Antibody Fv variants against a helix-turn-helix DNA binding domain protein

The target was a helix-turn-helix DNA binding domain protein: MPVRRSPWMNERAQLLVQYLAERHALVMTEEMARVHISGKLDMTAEFMGIGRQSAKMYINDDYVRRMADSFAGAVRDLQARSPRRGLRAVPDDD

The starting Fv had a heavy chain (HC) and a light chain (LC), each numbered sequentially: VH: QVQLVQSGAEVKKPGASVKVSCKASGYTFTEYFMHWVRQAPGQGLEWMGYISIEFNHTKYHQNFKDRVTMTRDTSISTAYMELSRLRSDDTAVYYCARPKDPFNSYFALAYWGQGTTVTVSS VL: DIVMSQSPSSLSASVGDRVTITCKSSQSLYQSYQRASALAWYQQKPGKSPKLLIYWASTRESGVPDRFSGSGSGTDFTLTISSLQPEDFATYYCQQGKGGHTFGQGTKLEIK

Co-folded model of the target and the binder:
């Protein structure tokens, strides 16, 4: 299972959770944060053709903060495209 | 607006070296990788390698790893590619290129320099 | 290295034609976290730098006309130009992004 409880992972997952809450008023569990950090780590390693351990240097605190900003933007976009807004032929008062 | 401006054309003899510069502007230079891609006359695009600007880490394609050095100077937002022991088949246009973003699309080269023609002839 | 094979190497077409160019990779380009294939398409005109058209197999880059579309997943990919314009005559390249960043050999699209 690639989702780990290492110090490296815990620090980044906690930062993601904290930054989303403080900056964007969004709630994410630490478990879900670990899934996203692990996913970005795997993607980075794959695209750069390097080992997963080597890819960790790219997932630093600043990266996590920028990642949180990007995630919050995607959440706002999904909320703006709710079925009542984006799919109605007939007006809906949501 | 993102710009990558490369140094001018070079004419070299076999056995020499060439160092091409790529000056970046319009973005935070350290946040993005810089790739180098070349194209011999009438041929396709050939990826040479990348440099992580923030960490000064490089990865070179196997065909070049013994002869290429990629560096950067963050104080002037400039990346460099040096190719040594030049041969006539190194005659090509050399491009620097930056990915679209630092998170999701590391491979998608959205911004390219104008190219630097290097001619290697006896 | 992941080998990228484009076809055809060249083709002739007329303004208004629908054109398809194919690209095959020797390994799957699917990225599970992104749920998309790491495949890009570029356009290059003589004497000019390449221009990014499509990334993640089907996502159009900003400013690229909607007559350009990409499709496919895994190993088989297609670039389609739905109605050729005079400015579309160029060479087109696919590129894999899973590792090693290799390009296809190119497809030259010429006016008939």
């Amino acid at each position: 299972m690639p989702v780990r409880r290492s110090p490296w992972m815990n620090e980044r997952a906690q930062l993601l959770v904290q930054y989303l809450a403080e900056r964007h008023a969004l709630v994410m569990t630490e478990e879900m944060a670990r899934v996203h950090i692990s996913g970005k780590l795997d993607m980075t390693a794959e695209f750069m053709g390097i080992g997963r351990q080597s890819a960790k240097m790219y997932i630093n605190d600043d990266y996590v903060r920028r990642m949180a900003d990007s995630f919050a933007g995607a959440v706002r976009d999904l909320q703006a495209r709710s079925p009542r807004r984006g799919l109605r032929a007939v007006p809906d008062d949501d | 607006q993102v710009q990558l401006v490369q140094s001018g054309a070079e004419v070299k003899k076999p056995g020499a070296s060439v160092k091409v510069s790529c000056k970046a502007s319009g973005y935070t230079f350290t946040e993005y990788f810089m790739h180098w891609v070349r194209q011999a006359p009438g041929q396709g695009l050939e990826w040479m390698g990348y440099i992580s600007i923030e960490f000064n880490h490089t990865k070179y394609h196997q065909n070049f790893k013994d002869r290429v050095t990629m560096t950067r100077d963050t104080s002037i937002s400039t990346a460099y590619m040096e190719l040594s022991r030049l041969r006539s088949d190194d005659t090509a246009v050399y491009y620097c290129a930056r990915p679209k973003d630092p998170f999701n699309s590391y491979f998608a080269l959205a911004y390219w320099g104008q190219g630097t023609t290097v001619t290697v002839s006896s | 290295d992941i080998v990228m094979s484009q076809s055809p190497s060249s083709l002739s077409a007329s303004v208004g034609d629908r054109v398809t160019i194919t690209c095959k990779s020797s390994q799957s380009l699917y990225q599970s976290y992104q749920r998309a294939s790491a495949l890009a398409w570029y356009q290059q005109k003589p004497g000019k730098s390449p221009k990014l058209l499509i990334y993640w197999a089907s996502t159009r880059e900003s400013g690229v006309p909607d007559r350009f579309s990409g499709s496919g997943s895994g190993t088989d990919f297609t670039l389609t130009i739905s109605s050729l314009q005079p400015e579309d005559f160029a060479t087109y390249y696919c590129q894999q992004g899973k590792g090693g960043h290799t390009f296809g050999q190119g497809t030259k699209l010429e006016i008939k």

All structures and changes in binding described here were computed, not measured.

The first variant carried Q31H in LC CDR1, and predicted binding was essentially unchanged. Like the glutamine, the histidine lay against the target's Met43 and Phe47 and hydrogen bonded to its Glu46, although HC Tyr106 lost a hydrogen bond to target Tyr63. Either polar side chain seemed able to do the job, and Gln31 stayed.

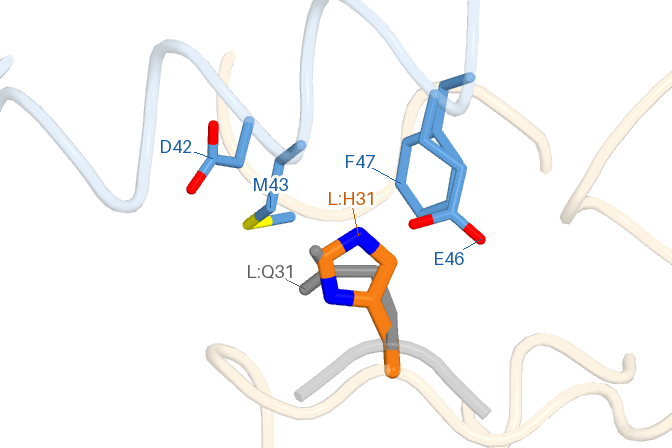
LC Q31H beside target Asp42, Met43, Glu46 and Phe47, with the old side chain in gray, the new one in orange and the target residues in blue. Only one of the repeated predictions is pictured each time, with dashes for its possible hydrogen bonds; the discussion ignores those that don't recur across predictions.

With Y33F, in the same LC loop, the modelled interaction became much weaker. The tyrosine had rested on a target helix at His36, Gly39 and Lys40, with a hydrogen bond to His36. The phenylalanine variant could not be placed reliably, so its contacts were unknown. Since the mutation removed only a hydroxyl, loss of that hydrogen bond was the likeliest cause. Tyr33 was retained.

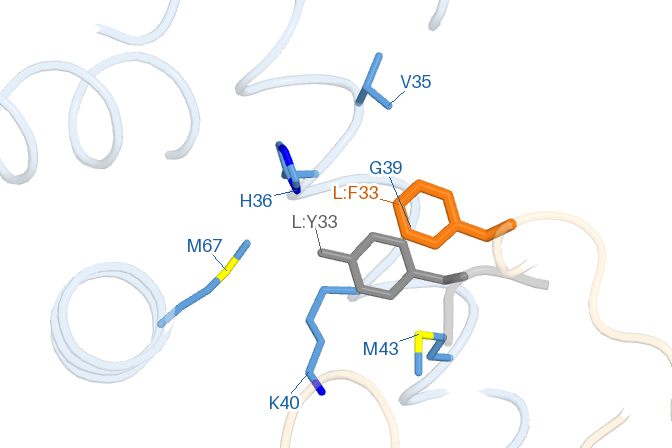
LC Y33F with target Val35, His36, Gly39, Lys40, Met43 and Met67.

H57F in HC CDR2 gave a far poorer predicted binder. The histidine had packed against target Met57, but there was no trustworthy model of where the phenylalanine went. A methionine is usually a good neighbor for phenylalanine, so the old contact did not explain the loss, though histidine's smaller size or polarity may have mattered. The parent sequence remained the starting one.

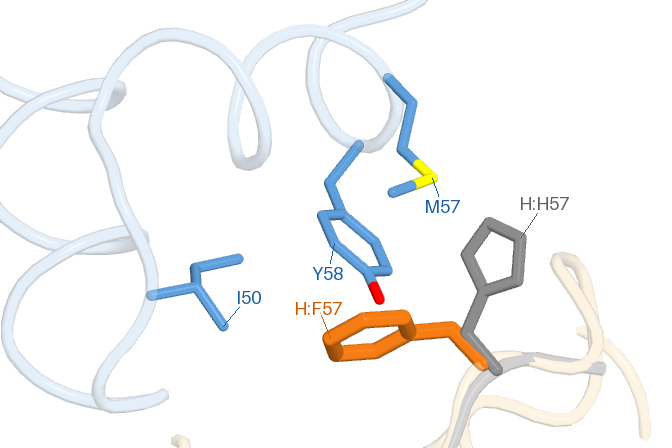
HC H57F, overlaid on the earlier design's pose, near target Ile50, Met57 and Tyr58.

The predicted effect of G99R in LC CDR3 was positive. Neither glycine nor arginine made more than glancing contact with target Glu46 and Phe47, but their surroundings changed. LC Gly100 formed a main-chain hydrogen bond with target Phe47, and HC Tyr50 and LC His101 came to pack on that residue as HC Phe107 and LC Gln31 left it. LC Gln31 also lost its hydrogen bond to target Glu46. Replacing a flexible glycine may have settled the loop into a shape that suited Phe47. Arg99 entered the parent sequence.

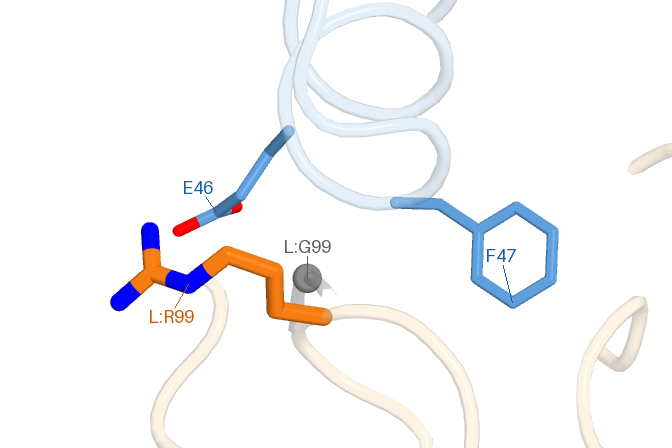
LC G99R next to target Glu46 and Phe47.

Next came S52N in HC CDR2, and the modelled interface improved. Both serine and asparagine only grazed target Tyr58. However, HC His57 now packed against that tyrosine in place of HC Phe33, while LC Trp56 lost contact with target Met43. The benefit was probably indirect, with the amide helping to position the neighboring histidine. Asn52 was carried forward.

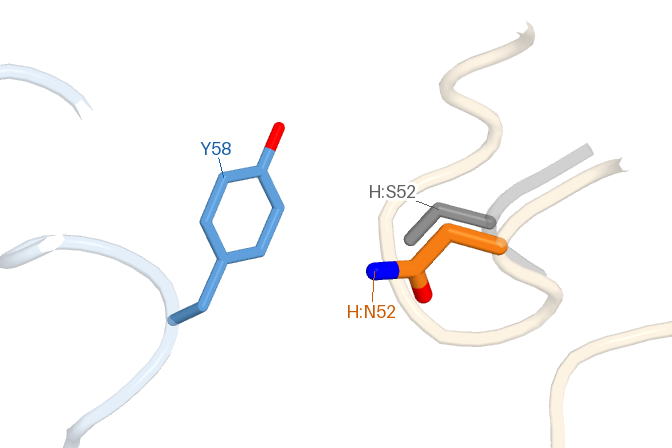
HC S52N beside target Tyr58.

At the same HC position, N52D made the modelled interaction far weaker. The aspartate had as little contact with target Tyr58 as the asparagine, but HC His57 lost its packing on target Met57 and Tyr58 and its hydrogen bond to the latter. Aspartate and asparagine are nearly the same shape, which suggested that a negative charge, or the loss of the amide's hydrogen bond donor, disturbed the loop. The parent sequence kept Asn52.

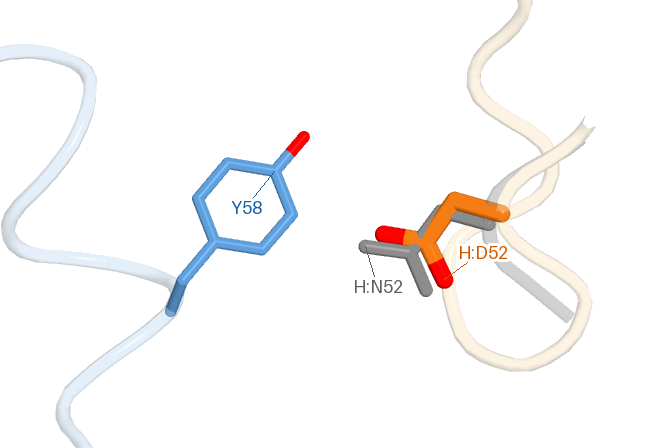
HC N52D beside target Tyr58.

Two mutations in LC CDR3, K98Y and H101L, together produced a better predicted binder. Lys98 had packed against target Glu46 and formed a salt bridge with it, whereas Tyr98 kept the packing and made a hydrogen bond. Leu101 took over the histidine's contact with target Phe47. An exposed salt bridge is often worth little, and leucine is a natural hydrophobic partner for a phenyl ring, but the gain could not be assigned to either mutation alone. Both joined the parent sequence.

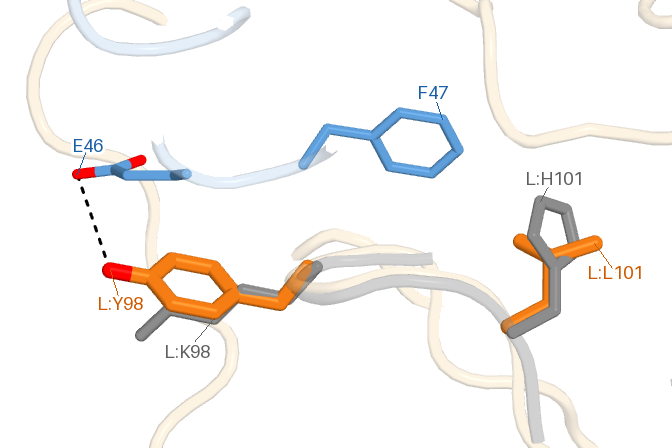
LC K98Y and H101L with target Glu46 and Phe47.

When G97F and R99F were combined in that LC loop, the modelled interface deteriorated sharply. Phe97, like the glycine, hardly reached target Phe47. Phe99 lay against target Gly49 and lacked the hydrogen bond that Arg99 was by then making to the backbone of target Glu46. Contacts appeared elsewhere, between HC Glu54 and target Asn60, HC Phe107 and target Phe47, and LC Trp56 and target Met43, so contacts alone did not account for so large a loss. The bulky rings may have strained the loop, and neither was kept.

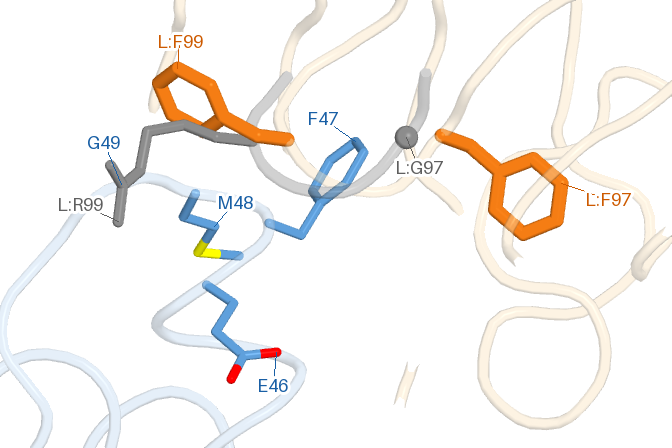
LC G97F and R99F near target Glu46, Phe47, Met48 and Gly49.

Y106Q in HC CDR3 had no clear predicted effect. The tyrosine had covered target Met43 and Phe47, and the glutamine held on to Phe47 alone. LC Trp56 picked up contact with Met43, which perhaps compensated. An aromatic ring appeared dispensable here, but with nothing gained, Tyr106 stayed.

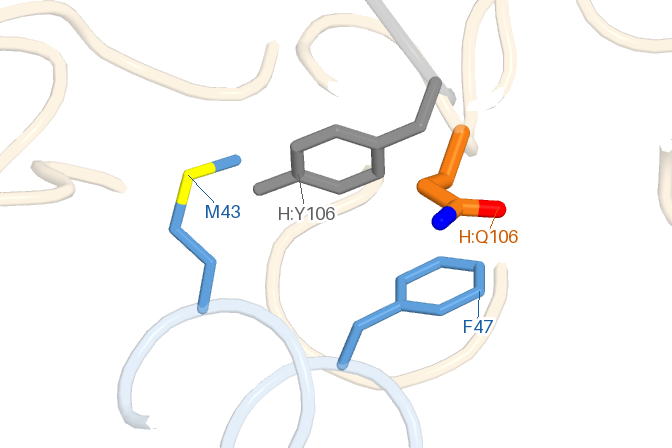
HC Y106Q against target Met43 and Phe47.

LC R99V left the modelled interaction about as strong as that of the parent sequence. The arginine's hydrogen bond to the backbone of target Glu46 disappeared, and the valine only brushed target Glu46, Phe47 and Gly49, while LC Tyr98 gained a main-chain hydrogen bond with Phe47. This fitted the idea that position 99 mattered more for loop shape than for charge. Arg99 was retained.

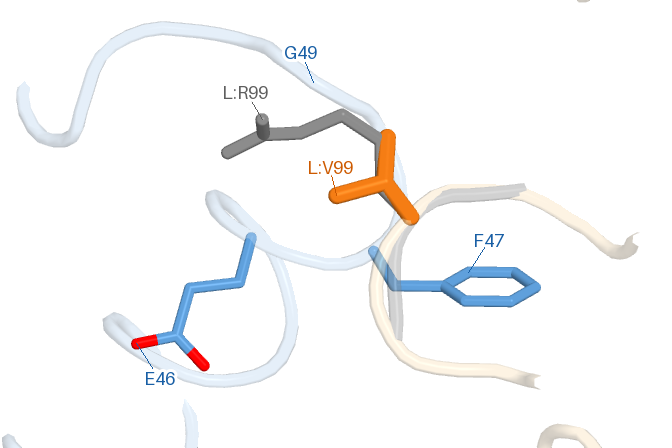
LC R99V near target Glu46, Phe47 and Gly49.

HC H57F was then made in the current parent sequence, and its predicted effect was negative. Here the histidine had packed on target Met57 and Tyr58 and hydrogen bonded to Tyr58. The phenylalanine gave all of this up and lay against target Met48. Its ring could not supply that hydrogen bond, and with losses in both backgrounds, the position appeared to prefer the smaller, polar imidazole. His57 remained.

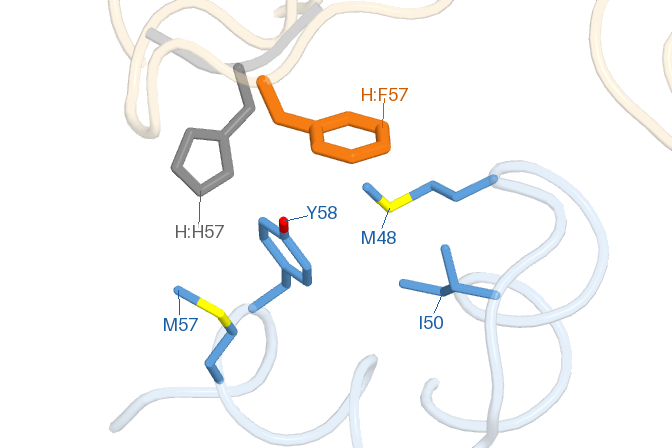
HC H57F among target Met48, Ile50, Met57 and Tyr58.

A variant pairing HC F103V with LC Y98H, one in each CDR3, was neither a better nor a poorer predicted binder. Val103 kept the phenylalanine's backbone hydrogen bond to target Lys40 and its packing on target Tyr63, Arg66 and Met67, but no longer reached Ser70. His98 still touched target Glu46, without the hydrogen bond. A new salt bridge from LC Arg99 to that glutamate and a hydrogen bond from HC Glu54 to target Asn60 may have offset these losses. Neither mutation was carried forward.

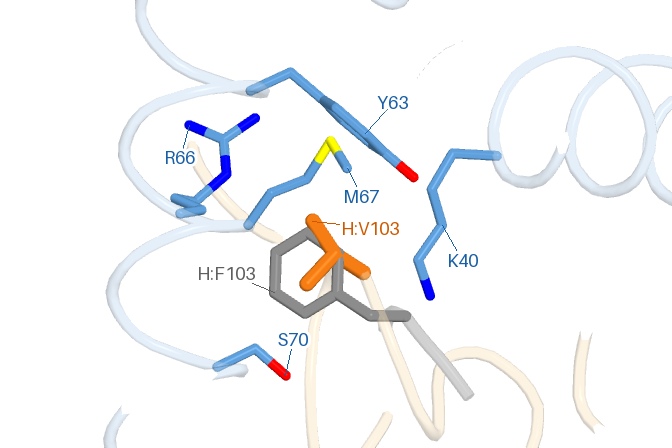
HC F103V with target Lys40, Tyr63, Arg66, Met67 and Ser70.

With Y33E and Q34L together in LC CDR1, the modelled interaction got weaker. Glu33 still hydrogen bonded to target His36, but it packed only on Gly39, whereas the tyrosine had also covered target His36, Lys40 and Met43. Leu34 met target Met43 as the glutamine had. Losing the broad ring against the helix was the more plausible cause, though the mutations were not tested separately. Both were dropped.

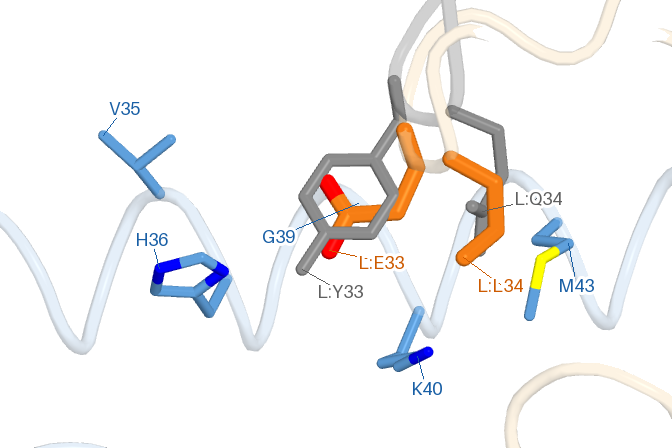
LC Y33E and Q34L beside target Val35, His36, Gly39, Lys40 and Met43.

The combined predicted effect of E54D in HC CDR2 and F103D in HC CDR3 was neutral. The shorter Asp54 lost the glutamate's salt bridge to target Arg66 and remained near the like-charged target Asp62. Asp103 kept packing only on target Tyr63, but added a salt bridge to the target's Lys40, a hydrogen bond to its Ser70 and a backbone hydrogen bond to Tyr63. Elsewhere, HC Glu31 paired with target Arg65, HC Pro102 packed on target Arg66 and HC Tyr106 hydrogen bonded to target Thr44. The mostly polar gains apparently balanced the losses, and the parent sequence stood.

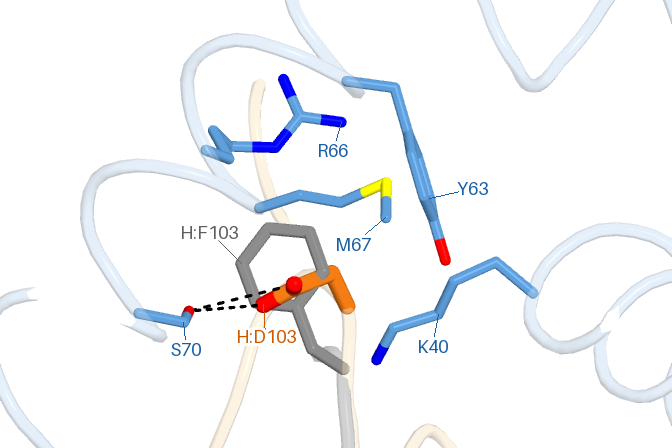
HC F103D with target Lys40, Tyr63, Arg66, Met67 and Ser70.

HC F103E on its own made little difference to predicted binding. The glutamate preserved the backbone hydrogen bond to target Lys40 and the packing on target Tyr63 and Arg66. It stopped packing on target Met67 and Ser70, but gained a hydrogen bond to Ser70 and a backbone one to Tyr63, while HC Glu54 bonded to target Asn60. This partly polar patch seemed to accept hydrogen bonds in exchange for hydrophobic contact. Phe103 stayed.

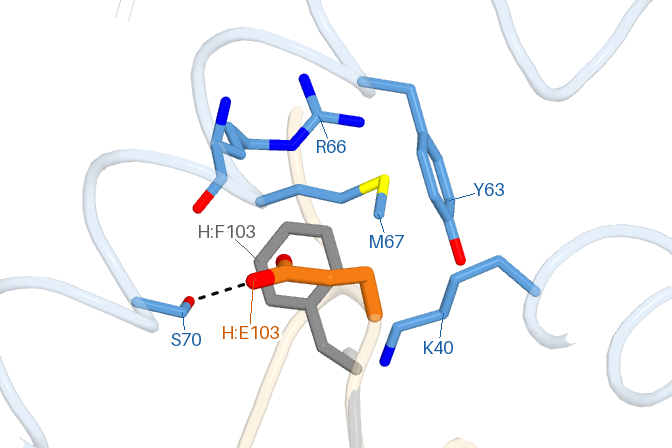
HC F103E with target Lys40, Tyr63, Arg66, Met67 and Ser70.

E31G in HC CDR1 was combined with F55E in HC CDR2, and the modelled interface deteriorated. Glu31 had lain against target Arg66, which the glycine scarcely touched. Phe55 had packed on target Met57 and Tyr58, whereas Glu55 kept only Tyr58 and brought a charge to a largely hydrophobic patch. Either mutation could have been responsible, and neither was kept.

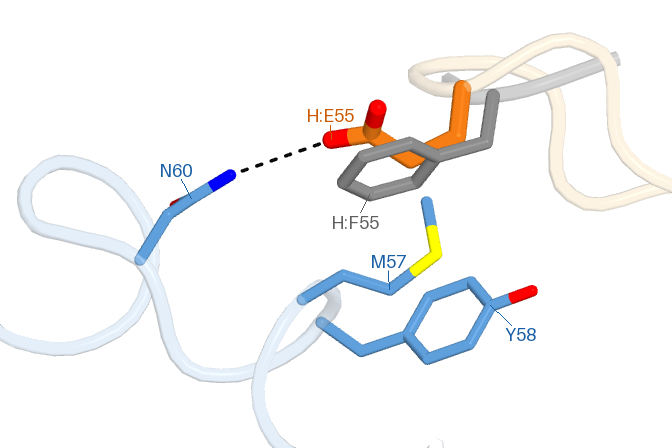
HC F55E near target Met57, Tyr58 and Asn60.

The best design overall carried HC S52N with LC K98Y, G99R and H101L. It was a far better predicted binder than the starting Fv, and its interface was modelled with confidence.

Its sequence was: VH: QVQLVQSGAEVKKPGASVKVSCKASGYTFTEYFMHWVRQAPGQGLEWMGYINIEFNHTKYHQNFKDRVTMTRDTSISTAYMELSRLRSDDTAVYYCARPKDPFNSYFALAYWGQGTTVTVSS VL: DIVMSQSPSSLSASVGDRVTITCKSSQSLYQSYQRASALAWYQQKPGKSPKLLIYWASTRESGVPDRFSGSGSGTDFTLTISSLQPEDFATYYCQQGYRGLTFGQGTKLEIK

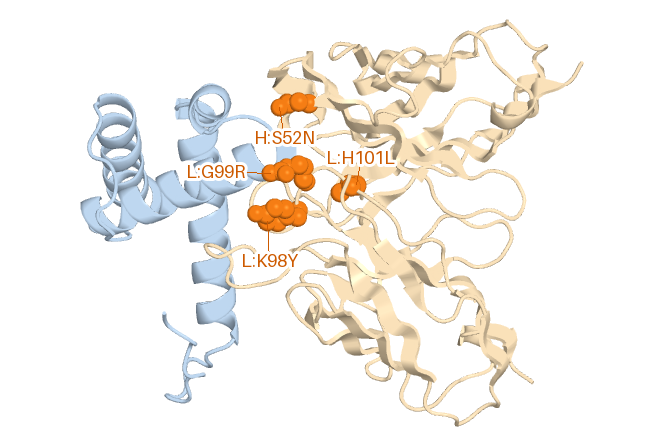
The whole final complex, with the target in pale blue, the binder in pale orange and the side chains that differ from the start as orange spheres.

Taken together, the predictions favored a tyrosine at LC 33, able both to cover the target helix from His36 to Met43 and to hydrogen bond to His36. Against target Glu46 and Phe47, they favored LC Tyr98 and Leu101 as a pair, with the backbone of LC Gly100 bonded to Phe47. Arginine did better than glycine at LC 99, and valine served about as well as arginine. At target Met57 and Tyr58, the preferred arrangement was the polar ring of HC His57, supported by a neutral Asn52 and probably by the hydrophobic Phe55.

The models were more tolerant at LC 31, which took histidine, at HC 106, which took glutamine, and at HC 103, where aromatic, aliphatic and acidic residues all kept the backbone hydrogen bond to target Lys40. They disfavored phenylalanine at LC 33 or HC 57 and aspartate at HC 52. On the evidence of paired mutations only, they also argued against phenylalanines at LC 97 and 99, glutamate at LC 33 with leucine at LC 34, and glycine at HC 31 with glutamate at HC 55.